Redesigning a minibinder for Buchnera ribosome recycling factor

The target was ribosome recycling factor from Buchnera aphidicola, or a domain of it: MIKNIEIEAEKKMKNCIENFSQSINKLRMNRASPDLLKDIFINYYGKKMTLGSISNIVVEDSRTLRINTFDSNINTEVEKVIMNSNLGLNPISIGKTIKVPIPSLTEERRLSIIKILQKMAEKSKISVRIIRRHTNEIIKNLYKEKKISQNEEKKLQNSIQLLTNVYIKNIDSKMKIKIRELQEF

The starting binder was a 68-residue helical miniprotein: SKEEEIIEALEEAIEVINKLMETGDPEKKDELLTKLYGLKKQIEALTDGEADEDEKKVLELAEDYMNQ

Modelled complex:
């Protein structure tokens, strides 16, 4: 019973940090990576396909991607979709190859991304603290129902507080690492 | 209990905010914003002007999304 309460609370807190990690990985760092473009959908002869499935996307240098489609007849459509993707990219066709210059982050844009990251971290920390509140209410009800002793209630509450502290620190650590990455651009 | 009602409202508000972050559909977004407004009012009523730090932060997040 006591072990199940801690296991379920930690499972929920792990989901919070996993969701936070996924959210911060979606924040665009304007660095050349195939991940910027590979999931963009292209209309390939009436079929909706990802760019990564119909092309070879290569990092030419830190600020340039090179796209070699398996069928150069679609290169115009690929350029159009990339331009309309709201990533601020201006692809250039050179022969049968598409080059995508990646603009550097301005200081203003970097600060804007950091603000968004900080809000995401705060939301995730709030979610962890709400899980603690919910778990503590469950523990309190078990004590009222005489299913656990007062000592067991205090021990569980202390364990849940320690878990909360660990996951709050983990969210802060992930945020600080991402901020450092943004500052290196 | 009142605490349980507050917790459920806070949990639902965070879930709605998460869905707002993921959706681009204007009709779904309007539906979610309407729900978030209702949850904000529910939390305000349950806390009766004595919201704690976490409750205030959830209300602030909700207001930020409704003002976008």
């Amino acid at each position: 019973m006591i072990k199940n309460i801690e296991i379920e609370a930690e499972k929920k807190m792990k989901n919070c940090i996993e969701n936070f990690s996924q959210s911060i990985n979606k924040l665009r760092m304007n660095r050349a990576s195939p991940d910027l473009l590979k999931d963009i959908f292209i209309n390939y002869y009436g079929k909706k396909m990802t760019l990564g499935s119909i092309s070879n996307i290569v990092v030419e240098d830190s600020r340039t991607l090179r796209i070699n489609t398996f069928d150069s007849n679609i290169n115009t459509e690929v350029e159009k979709v990339i331009m309309n993707s709201n990533l601020g990219l201006n692809p250039i066709s050179i022969g049968k190859t598409i080059k995508v210059p990646i603009p550097s982050l301005t200081e203003e844009r970097r600060l804007s991304i950091i603000k968004i990251l900080q809000k995401m971290a705060e939301k995730s920390k709030i979610s962890v603290r709400i899980i603690r509140r919910h778990t503590n209410e469950i523990i309190k009800n078990l004590y009222k129902e005489k299913k656990i002793s007062q000592n067991e209630e205090k021990k569980l509450q202390n364990s849940i507080q320690l878990l909360t502290n660990v996951y709050i620190k983990n969210i802060d650590s992930k945020m600080k690492i991402k901020i450092r990455e943004l500052q290196e651009f | 209990s009142k605490e349980e009602e507050i917790i459920e409202a806070l949990e639902e508000a965070i879930e709605v905010i998460n869905k707002l972050m993921e959706t681009g559909d204007p009709e779904k977004k309007d539906e979610l914003l309407t729900k978030l407004y209702g949850l904000k009012k529910q939390i305000e009523a349950l806390t009766d002007g004595e919201a704690d730090e976490d409750e205030k932060k959830v209300l602030e997040l909700a207001e930020d999304y409704m003002n976008q």

The site lay mainly along a helical stretch of the target from K119 to N141, where hydrophobic I126 and I130 sat among charged and polar neighbors. The binder faced it with helices 1 and 3. Every effect below was judged from computed structures and their predicted interface quality, and nothing was measured in a lab. Each candidate was built from the running best and compared with it.

1. The first candidate combined I17L and M21A in helix 1. I17 had grazed target K123, while M21 had rested against target M120 and K123. The pair was predicted to improve binding and became the running best. Both new residues only brushed K123, and binder D54 gained contact with target I126 while nearing the like-charged E122. The smaller alanine may have let the binder settle differently, though neither replacement was tested alone.

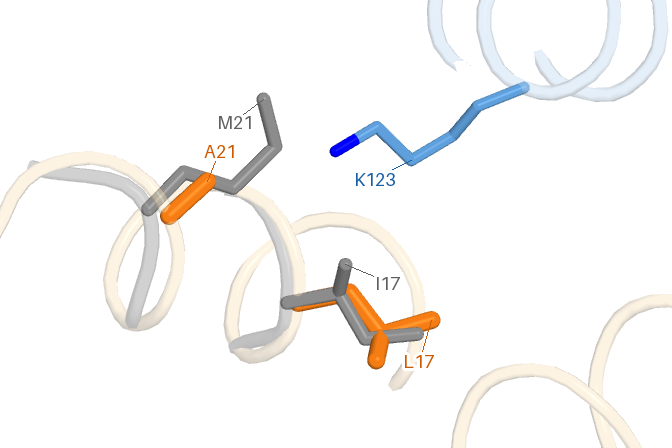
M21A and I17L near target K123, with the old binder laid onto the new pose, old side chains in gray, new ones in orange and target residues in blue. Throughout, dashed lines are the polar contacts of just the one model drawn; only those that persist from model to model count as bonds in the text.

2. Next came E3A, E4R and D64E. Binder E3 had formed a salt bridge with target R133, E4 a hydrogen bond with N141, and D64, in helix 3, a salt bridge with K119. The set was computed to be strongly unfavorable. E64 kept its bridge, but A3 and R4 merely skimmed the target, so losing two polar links at the start of helix 1 was the likely cost.

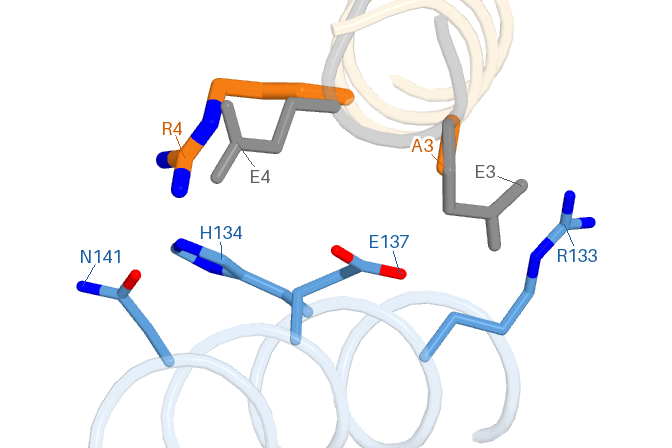
E3A and E4R beside target R133, H134, E137 and N141.

3. L17D changed a residue lightly touching target K123, and D25W a loop residue with no lasting target contact. Together they were predicted to impair binding severely. The binder could not be placed reliably, leaving no contacts to interpret. A charge replacing leucine, or a bulky ring in the loop, may have disturbed its fold.

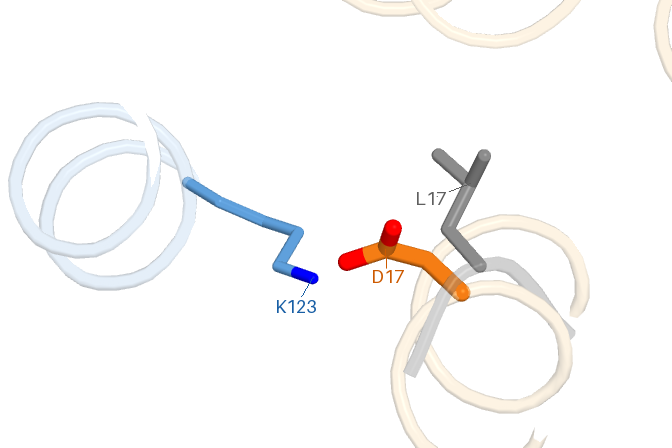
L17D near target K123, with the variant laid onto the earlier design's pose.

4. This candidate carried I7L and E11I in helix 1. I7 had lain against target R133, H134 and E137, while E11 had touched I130 and hydrogen-bonded to H134. The result was computed to be highly unfavorable, and the binding position became uncertain. Leucine's different branching may have fitted poorly, or isoleucine may have been awkward beside the histidine.

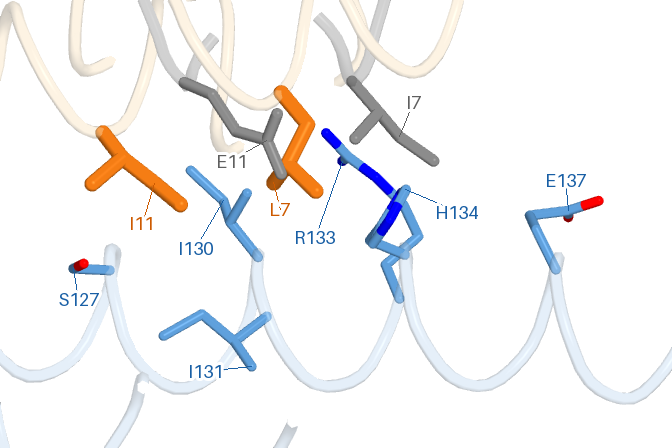
I7L and E11I with target S127, I130, I131, R133, H134 and E137.

5. A21I enlarged a residue at the fringe of target K123, and D52E lengthened a loop residue that had paired with target R133. The replacements were predicted to impair binding greatly. I21 added no real contact, and E52 lost the salt bridge despite keeping its charge, suggesting that side-chain length mattered there.

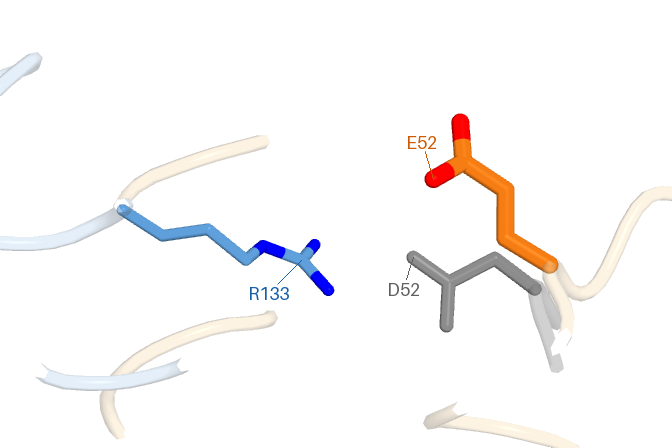
D52E beside target R133.

6. E8A altered a helix 1 residue with no regular target partner, while L61F altered a helix 3 residue that had leaned on target K123. This candidate was computed to be favorable, and both replacements were carried forward. A8 stayed out of the interface, but F61 spread across target K119, E122 and K123. Its ring probably suited the hydrocarbon stems of these charged side chains, although alanine's preference for helices could also have helped.

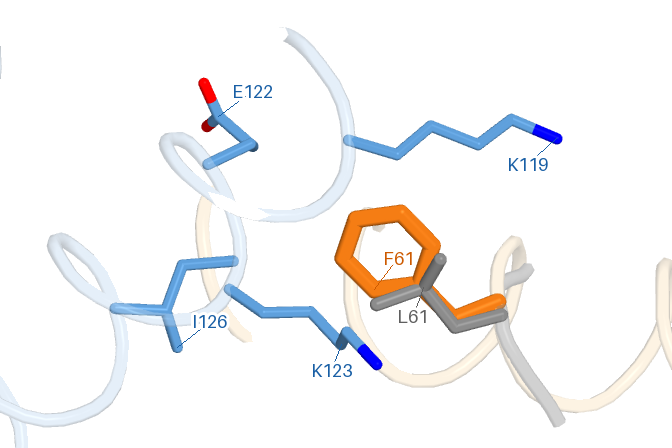
L61F among target K119, E122, K123 and I126.

7. L10A, K40M and D54Y changed one residue in each helix. L10 had contacted target I130, K40 had no stable contact, and D54 had touched I126 and formed a salt bridge with R129. The prediction was sharply impaired binding, with no dependable placement. Shrinking a hydrophobic contact and removing an arginine's acidic partner were both plausible causes.

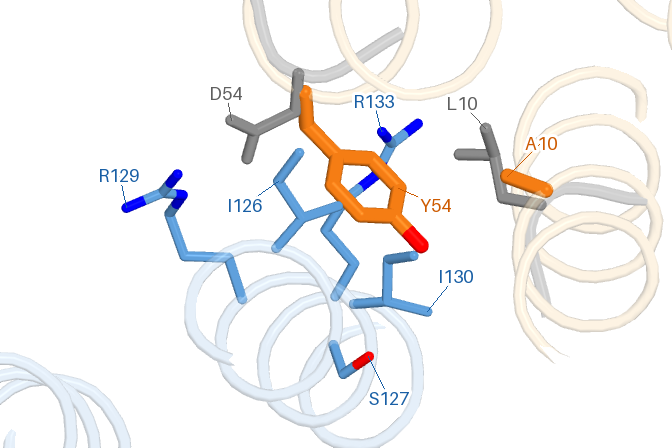
D54Y and L10A near target I126, R129, I130 and R133, with the variant laid onto the earlier design's pose.

8. Both D54E and F61E fell in helix 3, where D54 had paired with target R129 and F61 had covered K119, E122 and K123. They were computed to be very unfavorable. No trustworthy arrangement emerged, but glutamate at 61 would have given up the ring's surface and brought a negative charge near E122. The longer acid at 54 may also have missed R129.

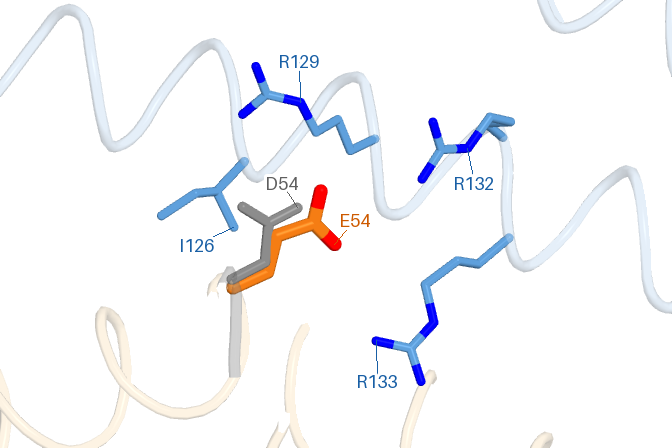
D54E with target I126, R129, R132 and R133.

9. E4R, E11L and E55A removed three binder glutamates. E4 and E11 had hydrogen-bonded to target N141 and H134, respectively, and E55 had formed a salt bridge with R133. The candidate was predicted to impair binding. All three links disappeared, though L11 still met I130. Binder K57 gained a bridge to target E122 while binder D64 lost its bridge to K119, so the polar losses apparently outweighed the gain.

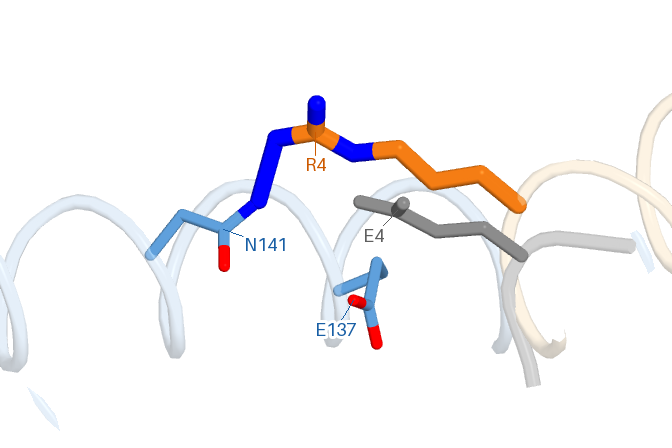
E4R beside target E137 and N141.

10. L17Y, N18L and F61A all surrounded target K123, which L17 had grazed, N18 had hydrogen-bonded to and F61 had pressed against. The combination was computed to be strongly unfavorable and gave no reliable complex. Removing both the amide and the phenylalanine ring probably left that lysine poorly held, though the tyrosine could have contributed.

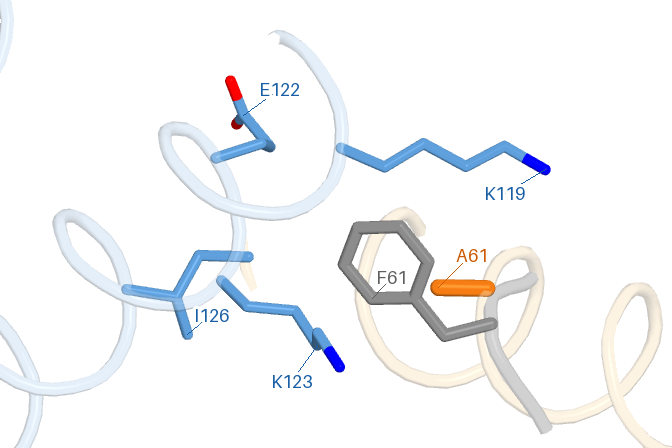
F61A near target K119, E122, K123 and I126, with the variant laid onto the earlier design's pose.

11. E4R returned, now with L10E. E4 had hydrogen-bonded to target N141 beside E137, and L10 had sat against I130. Binding was predicted to be badly impaired, and the binder's position was unresolved. A carboxylate would have been a poor partner for I130, but E4R had appeared only in unfavorable candidates and may have shared the blame.

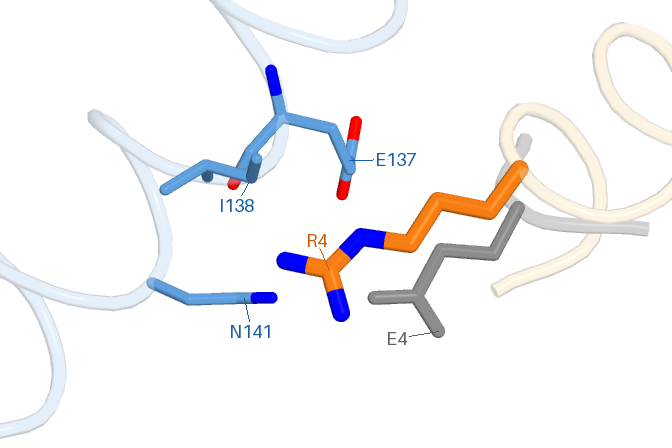
E4R near target E137, I138 and N141, with the variant laid onto the earlier design's pose.

12. The next replacements were E11Q, K19Q and D64E. E11 had engaged target I130 and H134, K19 had no persistent contact, and D64 had paired with K119. The trio was predicted to improve binding and became the running best. Q11 kept I130 without the H134 hydrogen bond, Q19 stayed clear, and E64 held its bridge. Binder I14 and V58 now closed against target I126, while binder E4 lost its bond to N141. Better hydrophobic packing may have repaid the lost bonds, but no single replacement could be credited.

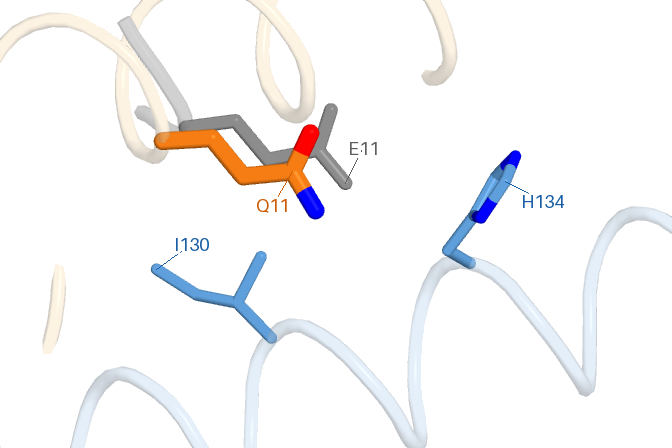
E11Q beside target I130 and H134.

13. I14N and E55D changed residues that had met target I126 and R133, respectively. They were computed to be highly unfavorable, with no credible docking. Polar asparagine was probably ill suited to the isoleucine, and the shorter acid may not have reached the arginine.

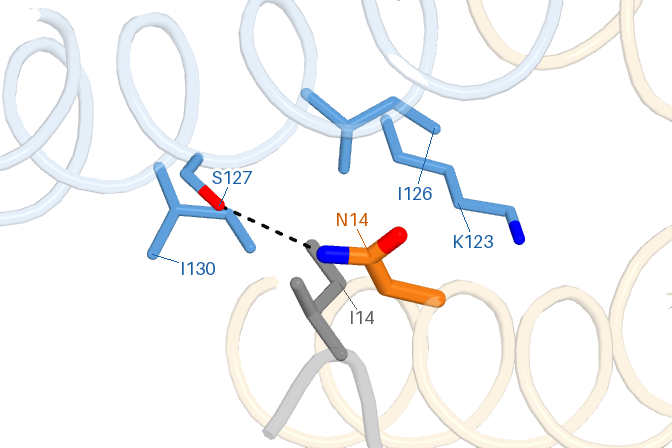
I14N among target K123, I126, S127 and I130.

14. I6E, I7D and Q11L all lay in helix 1. I6 had brushed target R133, I7 had rested on R133 and H134, and Q11 on I130. This set was predicted to impair binding. D7 touched I130 and bridged to R133, L11 met S127 and I130, and binder I14 and E22 reached target S127 and S23, respectively. However, binder E3 lost its hold on R133 and E137. The new salt bridge seemingly just displaced an old one, at the price of I7's packing.

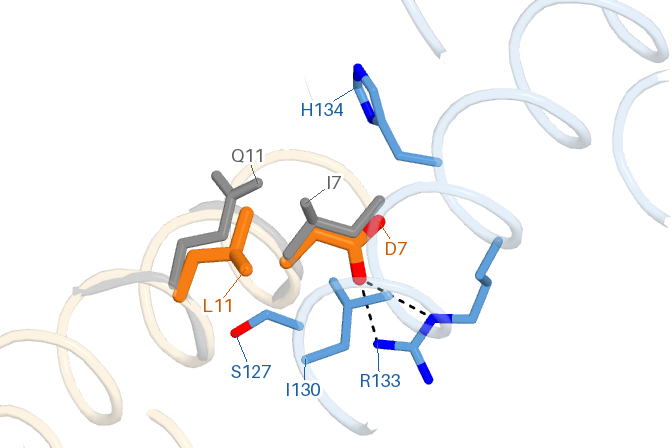
I7D and Q11L near target S127, I130, R133 and H134, with the old binder laid onto the new pose.

15. S1N changed the binder's first residue, which had skimmed target E137. With it came K57V and V58M in helix 3, where both old residues had contacted target I126 and K57 also E122. The candidate was computed to be very unfavorable and could not be positioned with confidence. Shortening one side chain and lengthening its neighbor may have spoiled the fit around I126.

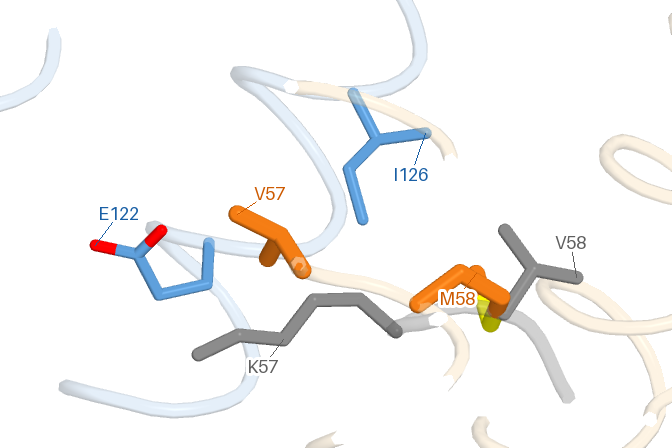
K57V and V58M beside target E122 and I126.

Candidate 12 was the best overall, carrying E8A, E11Q, I17L, K19Q, M21A, L61F and D64E. Its interface was modelled with confidence, and it was predicted to bind far better than the starting design.

Its sequence was: SKEEEIIAALQEAIEVLNQLAETGDPEKKDELLTKLYGLKKQIEALTDGEADEDEKKVLEFAEEYMNQ

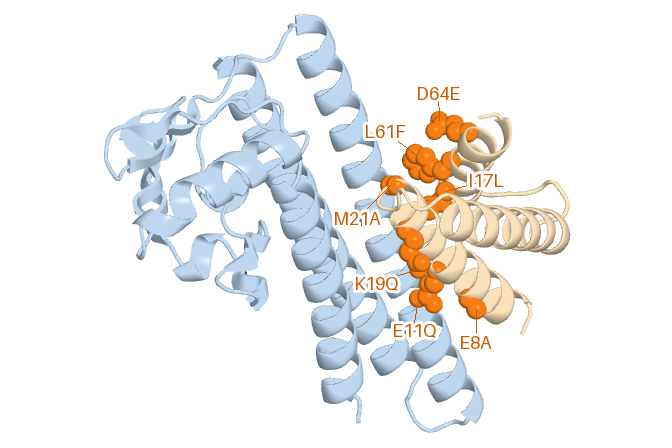
The final complex, with the target in pale blue, the binder in pale orange and side chains that differ from the start as orange spheres.

For this target, the predictions favored a hydrophobic center: binder L10 against target I130, I14 and V58 against I126, and I7 along R133 and H134. The best design also placed glutamine at 11, a small residue at 21 and an aromatic ring at 61, across the stems of target K119, E122 and K123. Around that center, the predictions favored polar partners for the target's basic residues: binder E3, D52 and E55 for R133, D54 for R129, E64 for K119 and N18 for K123.

Because replacements always came in groups, the cautions remained tentative. The predictions argued against making positions 7, 10, 14 or 61 small or polar, putting arginine at 4, and removing or resizing the acids at 52, 54 and 55. Position 64 was more forgiving, keeping its modelled salt bridge with either aspartate or glutamate.